How does an antibody grip a patch of beta sheet where greasy and charged side chains sit side by side? This site on a DUF4258 domain-containing protein from Chloroflexota mixes leucines and tyrosines with lysines and glutamates, so a binder has to cover nonpolar surface without stranding a charge away from water.

The target sequence is: MTWEEIKLQVSNEAKQLLEERHILEDEVRQVIHHAETEGEKLYLPDENRYLAKLGIGKATFYVEYSIEDGNYIVRSAYAHKAEIKG

The starting antibody Fv is: VH: EVQLVESGGGLVQPGGSLRLSCAASGYTFDVYFDNWVRQAPGKGLEWVGRILSVLDIKQYSGKFKGRFTISADTSKNTAYLQMNSLRAEDTAVYYCARAKFDIFSGLEVWGQGTLVTVSS VL: DIQMTQSPSSLSASVGDRVTITCRSSQSLLYSGGKNALEWYQQKPGKAPKLLIYKASTLESGVPSRFSGSGSGTDFTLTISSLQPEDFATYYCFQTYNGRSTFGQGTKVEIK

Predicted complex (target, then binder):
């Protein structure tokens, strides 16, 4: 499975948040794909959600998501320009 | 370079409330968790909870969910612990500790702690 | 919550001794990438804890190389290869596997 094959569900609220924060849906797919293939995700038991990050280009992207019926529901995302080492 | 300073501790009666503050100064991580950890006199460390302020994600030990609330004001670089319905067993030194966001990162920066005494 | 059990609760040792402290979790702390969500902290009386080791075996910057961590899954060990006077303290393991972290009960290392 490639990151392009990640099935996102993005509500109108989430879509607006991504646009306001200059985050592309493809960046969200890459973060989720990395989290699911490498297992590098934090489980949030009260909400049954996951939190993950990935460096893409000059920024680190943070995504909060949940999983329903093979679809990945975008709950929130944040991007920060930083250099990632080690 | 990052310094954390807790404040707001003191003597309070059972059933009372207190709000602790954790003010950060100096260079800070881009994305971070602020944690609260307490230690009753002569006892071990106990994790209370944490907040990831940029996403407003809060997590609590099951023991404290419902009585204690964690919040933050990123414009003041300050995290808060609101403690309600205080009991004698809540008497402890309360520490704040900051970790950068990384699944495997530790509590790298600690404050010196603030004492909360719950006594009639 | 994941329970963390340390052994021993206390020990007495002399300067130069090799000291070993164990920590057991009630469930695996191992992520699929081969990393463990386990940390070790040192605390001296009246002071805040200090991070020694994270990811079970990675030394925090500035921590002396006489400290080492090992183990995976549910069983973890902190070793001090040659105990120094400044190492007399209480040591805690700490799990960060999911959204609710837990400390072990601590191990006090005292001068014999």

All the structures and binding outcomes here are computed, not measured. Residues are numbered sequentially along each chain, not by an antibody scheme. Binder residues are marked VH or VL, and unmarked ones belong to the target. Each mutant is built from and compared with the parent, the best design so far.

Does changing VH phenylalanine 101 to tryptophan weaken the interaction? No, the predicted interaction is essentially unaffected. In CDR-H3, the phenylalanine rests against Leu51, Lys53 and Tyr62, and its backbone hydrogen-bonds to Lys53. Tryptophan keeps all this and reaches Ala52, but VH Asp30 loses its hydrogen bond to His80 and VH Lys65 its salt bridge to Asp46. Gain and losses may cancel, and the parent stays.

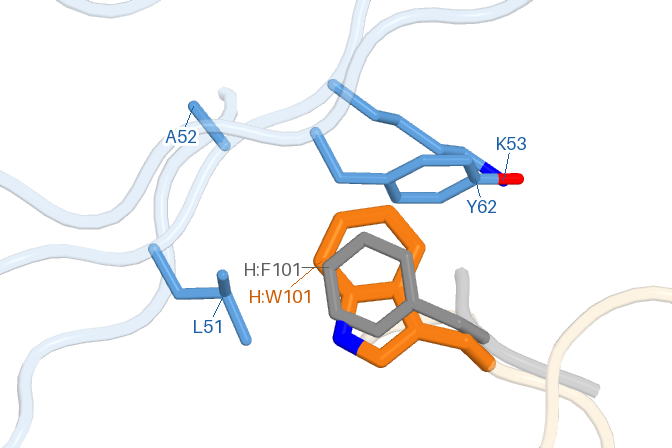
VH phenylalanine 101 to tryptophan, with the old side chain gray, the new one orange, and target residues Leu51, Ala52, Lys53 and Tyr62 blue. In every panel, a dashed line is a polar contact in that particular model; the text goes by what most predictions agree on, which may be fewer bonds.

Is the VH phenylalanine 29 to aspartate mutant worth synthesizing for tighter binding? Yes, likely so, since it is predicted to bind better. This CDR-H1 phenylalanine has no stable contact, whereas aspartate touches Ala82 and makes a backbone hydrogen bond to His80, which VH Asp30 releases. VH Phe101 also gains Ala52 and VH Ile103 gains Leu42, suggesting that the loops settle differently. This mutant becomes the parent.

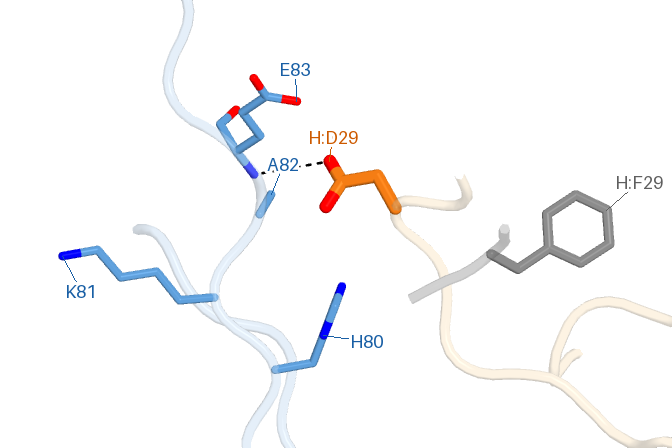
VH phenylalanine 29 to aspartate near His80, Lys81, Ala82 and Glu83, with the old binder laid onto the new pose.

Does VL serine 101 to histidine improve or worsen binding? It worsens predicted binding and is dropped. Neither residue holds on to the target from this CDR-L3 position, and the only new contact is between VL Arg100 and Pro45. The contacts don't explain the loss.

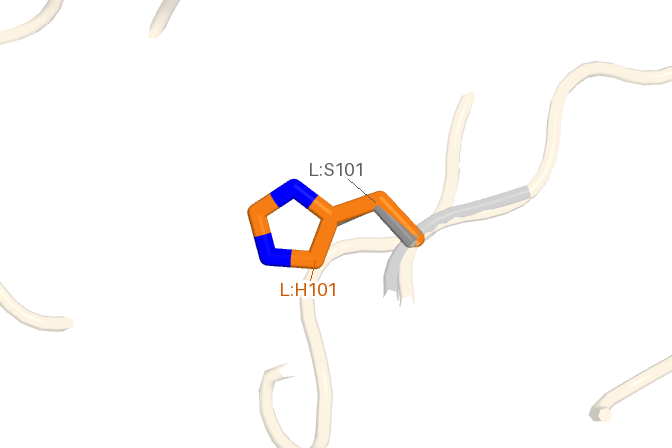
VL serine 101 to histidine, with no target residue close enough to draw.

True or false: VH isoleucine 103 to proline, with VL glycine 33 to asparagine, would outperform the parent? False, the pair is predicted to underperform. In CDR-H3, proline keeps isoleucine's contact with Leu42 but gives up Glu40 and Lys41. The CDR-L1 asparagine hydrogen-bonds to Glu40, while Tyr43 trades a backbone hydrogen bond with VL Gly99 for contact with VL Asn98. Proline's rigidity may not suit the loop, but neither mutation is tested alone, and neither is kept.

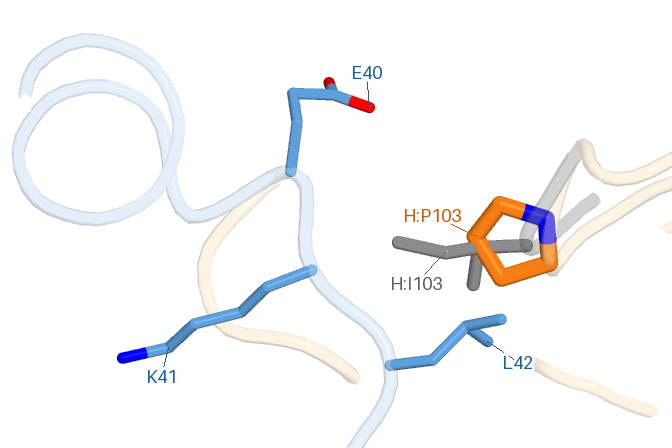
VH isoleucine 103 to proline beside Glu40, Lys41 and Leu42.

Does pairing VH phenylalanine 101 to tryptophan with VL tyrosine 31 to arginine weaken the interaction? Yes, the modelled interaction weakens greatly. The CDR-L1 tyrosine only grazes the target, while arginine hydrogen-bonds to the backbone of Gly39 and Lys41. However, tryptophan loses Tyr62, and VH Val31 leaves Tyr78 and His80. Tryptophan alone is neutral in the starting design, so arginine or the combination may be responsible. Both are discarded.

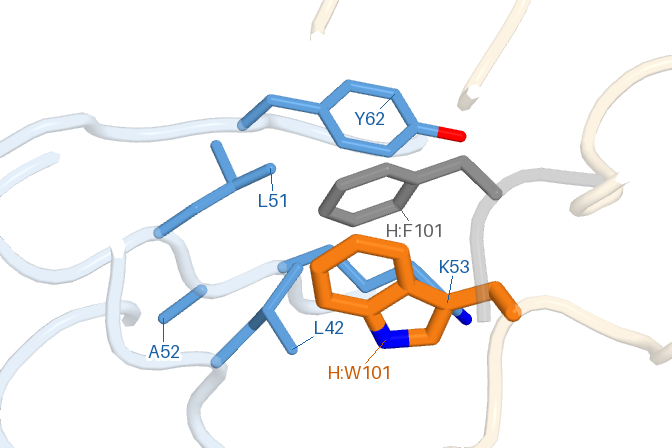
VH phenylalanine 101 to tryptophan among Leu42, Leu51, Ala52, Lys53 and Tyr62.

Is VH leucine 55 to asparagine worth making if the goal is tighter binding? No, it is predicted to bind far worse. The CDR-H2 leucine lies against Ser76, Ala77 and Tyr78, and with asparagine the antibody can't be placed reliably on the target. The two side chains are similar in size, so the likely trouble is putting a water-loving amide against this strand. Leucine stays.

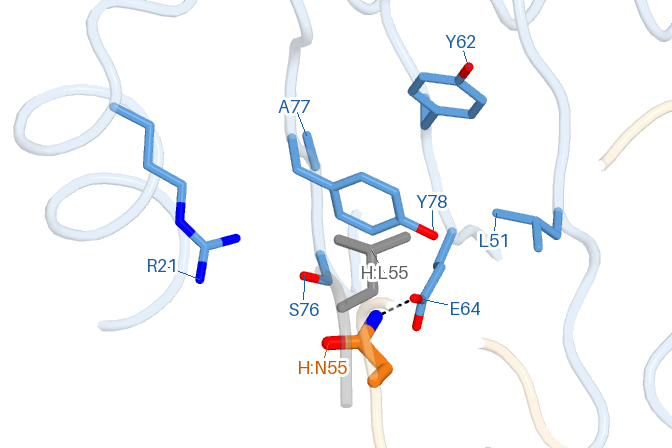
VH leucine 55 to asparagine, with target residues including Ser76, Ala77 and Tyr78.

Is binding improved or worsened by VH phenylalanine 104 to valine plus VL glycine 33 to asparagine? Predicted binding improves, and both are carried forward. Neither position, in CDR-H3 or CDR-L1, makes steady contact before or after. Around them, VH Phe101 gains Leu42 and VL Asn98 gains Tyr43, while VH Ile103 leaves Glu40 and Lys41 and VL Gly99 loses its bond to Tyr43. The benefit may come from loop shape, and neither mutation can claim it alone.

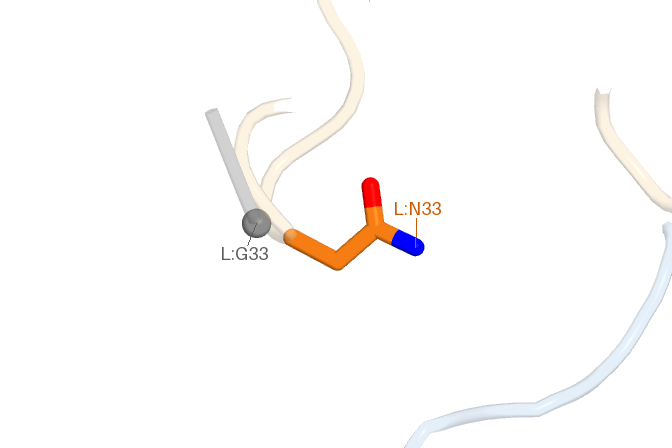
VL glycine 33 to asparagine, with the old binder laid onto the new pose and no target residue within drawing range.

True or false: VH valine 31 to leucine, with VH isoleucine 103 to aspartate, would beat the parent? False, it is expected to fall far short. In the parent, the CDR-H1 valine nestles against Tyr62, Tyr78 and His80, and the isoleucine meets Leu42. The mutant yields no trustworthy pose and is set aside. Crowding among the rings or a charge beside Leu42 could be the cause.

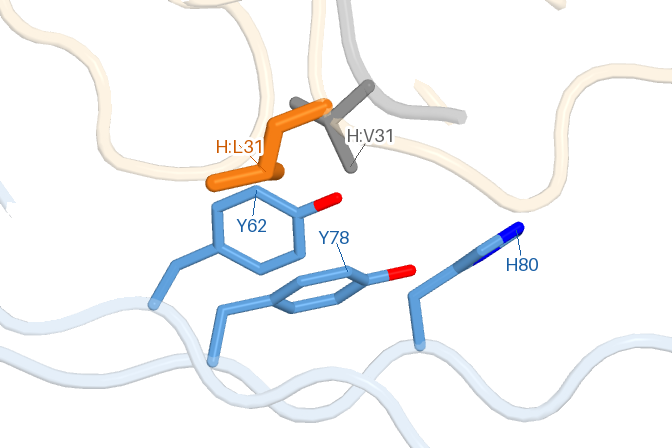
VH valine 31 to leucine near Tyr62, Tyr78 and His80, with the mutant laid onto the parent's pose.

Does VH tyrosine 27 to tryptophan weaken the interaction? Yes, the computed interaction is weaker, so tyrosine remains. From CDR-H1, it hydrogen-bonds to the backbone of Glu83 and leans on Lys85. Tryptophan does neither, perhaps because it is bulkier and lacks the hydroxyl. New hydrogen bonds from VH Asp30 to Tyr78 and His80 apparently don't compensate.

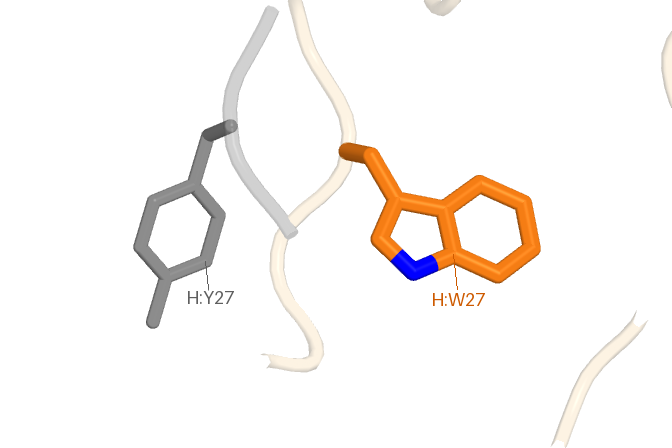
VH tyrosine 27 to tryptophan, with the old binder laid onto the new pose and no target residue near enough to show.

Is VH aspartate 29 to threonine, with VH aspartate 30 to asparagine, worth synthesizing? Probably not, as predicted binding looks unchanged. Threonine turns a glancing contact with His80 into a backbone hydrogen bond, while asparagine loses the bond that VH Asp30 makes to Tyr62. It looks like an even trade, and the parent stands.

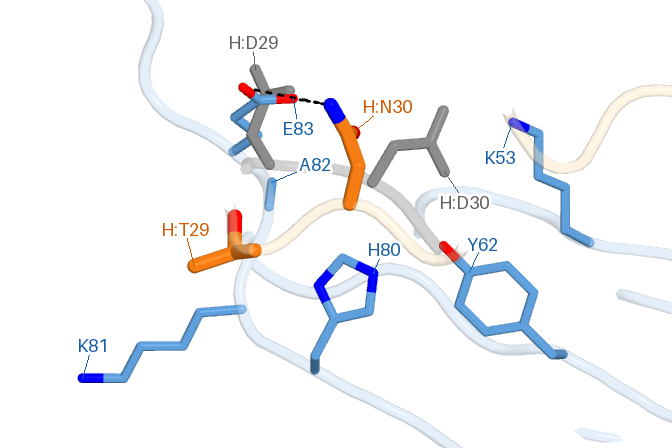
VH aspartate 29 to threonine and VH aspartate 30 to asparagine, with target residues including Tyr62, His80 and Ala82.

Do VH tyrosine 27 to threonine and VH phenylalanine 101 to leucine together improve or worsen binding? They are predicted to worsen it, and neither is kept. Threonine loses Glu83 and Lys85. Leucine retains Leu51, Tyr62 and the backbone hydrogen bond, but no longer presses against Leu42, Ala52 or Lys53. Both replace a ring with something smaller, so lost reach at either position is plausible.

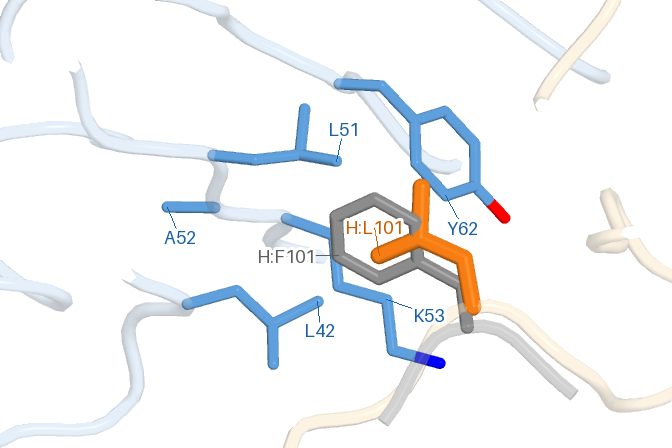
VH phenylalanine 101 to leucine among Leu42, Leu51, Ala52, Lys53 and Tyr62.

True or false: VH serine 105 to threonine would outperform the parent? False, the two roughly tie in the prediction. Neither side chain engages the target from this CDR-H3 position, and no other contacts shift. The extra methyl group seems tolerated, but serine stays.

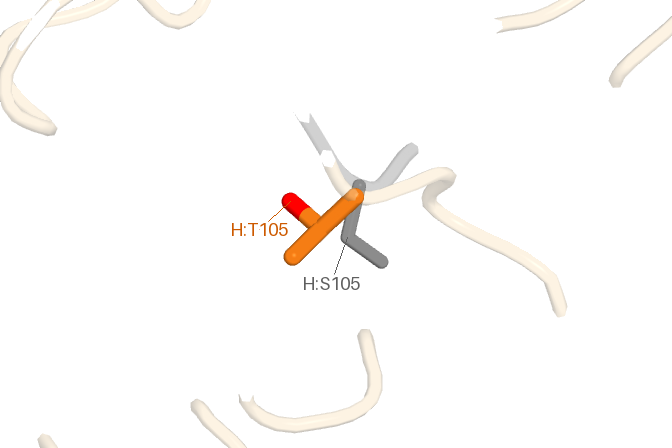
VH serine 105 to threonine, with no target residue close enough to draw.

Does VL threonine 96 to aspartate, with VL serine 101 to histidine, weaken the interaction? No, the predicted interaction tightens, making this the new parent. Neither CDR-L3 position has a lasting target contact before or after, and VH Ile103 loses Leu42, so the contacts offer no explanation. Histidine alone is unfavorable in an earlier parent, which suggests that its effect depends on its surroundings or that aspartate outweighs it.

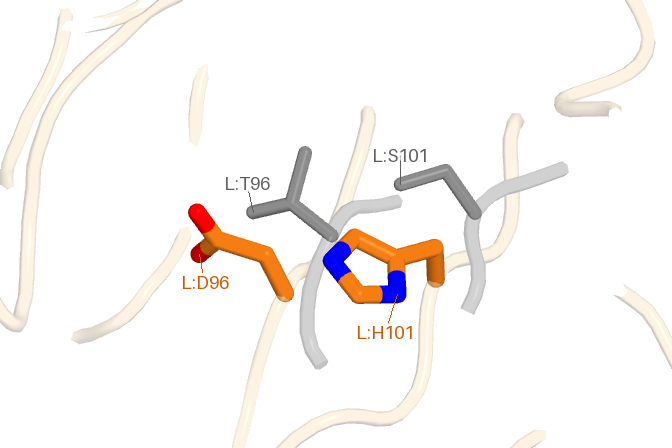
VL threonine 96 to aspartate and VL serine 101 to histidine, with no target residue within drawing range.

Is VH aspartate 29 to glutamate, with VL asparagine 33 to tyrosine, worth making for tighter binding? No, it is expected to bind far worse. The aspartate brushes His80 and Ala82, whereas glutamate brushes Lys85. In this parent VL Asn33 hydrogen-bonds to Glu40, and tyrosine replaces that bond with packing against Gly39 and Glu40. Losing a polar partner for Glu40 may matter, though the two mutations can't be separated. Both are dropped.

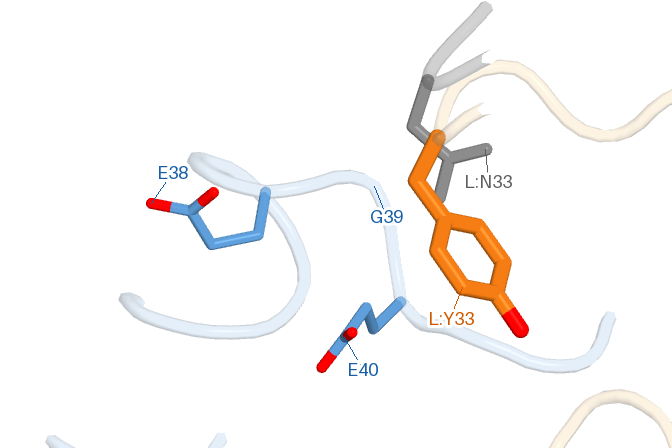
VL asparagine 33 to tyrosine beside Glu38, Gly39 and Glu40.

Does VH leucine 55 to tyrosine improve or worsen binding? It worsens modelled binding, so leucine is retained. Tyrosine keeps Ser76 and exchanges Ala77 for Tyr62 and Tyr78. Meanwhile VH Val31 loses His80, VH Ile57 loses Glu64, and VH Phe101 loses its backbone hydrogen bond to Lys53. The larger ring may make room for itself at its neighbors' expense.

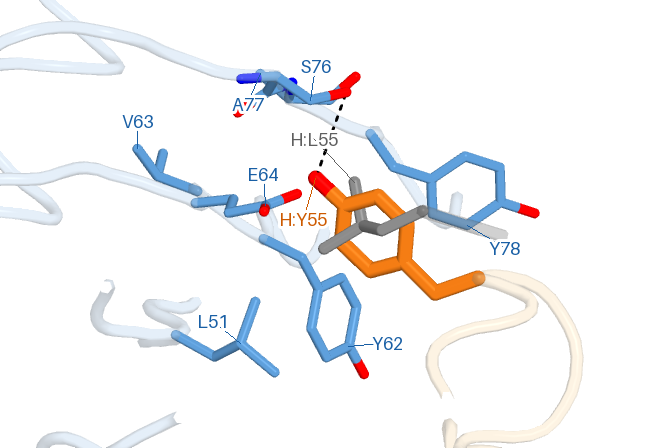
VH leucine 55 to tyrosine, with target residues including Tyr62, Glu64, Ser76, Ala77 and Tyr78.

The best design overall carries VH Asp29, VH Val104, VL Asn33, VL Asp96 and VL His101. It is predicted to bind far better than the starting antibody, with a confidently modelled interface.

Its sequence is: VH: EVQLVESGGGLVQPGGSLRLSCAASGYTDDVYFDNWVRQAPGKGLEWVGRILSVLDIKQYSGKFKGRFTISADTSKNTAYLQMNSLRAEDTAVYYCARAKFDIVSGLEVWGQGTLVTVSS VL: DIQMTQSPSSLSASVGDRVTITCRSSQSLLYSNGKNALEWYQQKPGKAPKLLIYKASTLESGVPSRFSGSGSGTDFTLTISSLQPEDFATYYCFQDYNGRHTFGQGTKVEIK

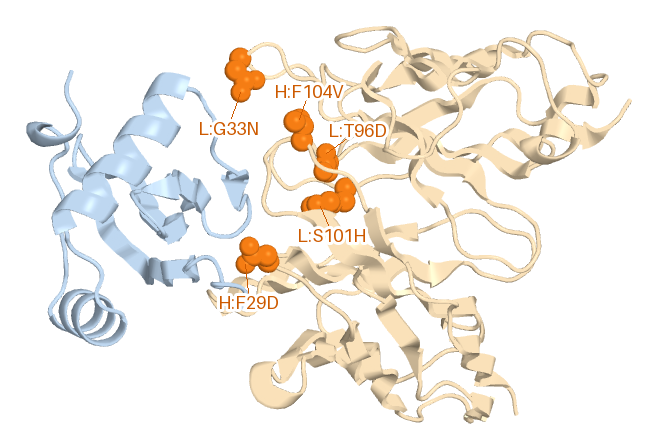
The final complex, with the target pale blue, the binder pale orange and the side chains that differ from the start as orange spheres.

For this target, the predictions favor a nonpolar center with a polar rim. An aromatic ring at VH 101 spans Leu42, Leu51, Ala52, Lys53 and Tyr62, and phenylalanine is big enough. Aliphatic side chains cover the nearby strands: VH Val31 on Tyr62 and His80, VH Leu55 on Ser76 and Ala77, and the untested VH Val54 and VH Ile57. At the rim, VL Asn33 and VL Lys35 offer Glu40 a hydrogen bond and a salt bridge, and tyrosine is preferred at VH 27.

The predictions argue against an amide or a large ring at VH 55 and, less cleanly because the mutations come in pairs, against proline or aspartate at VH 103, leucine at VH 31 or VH 101, arginine at VL 31 and tyrosine at VL 33. They also favor keeping the center intact while varying the loop positions around it, since most of the retained mutations make no steady contact with the target.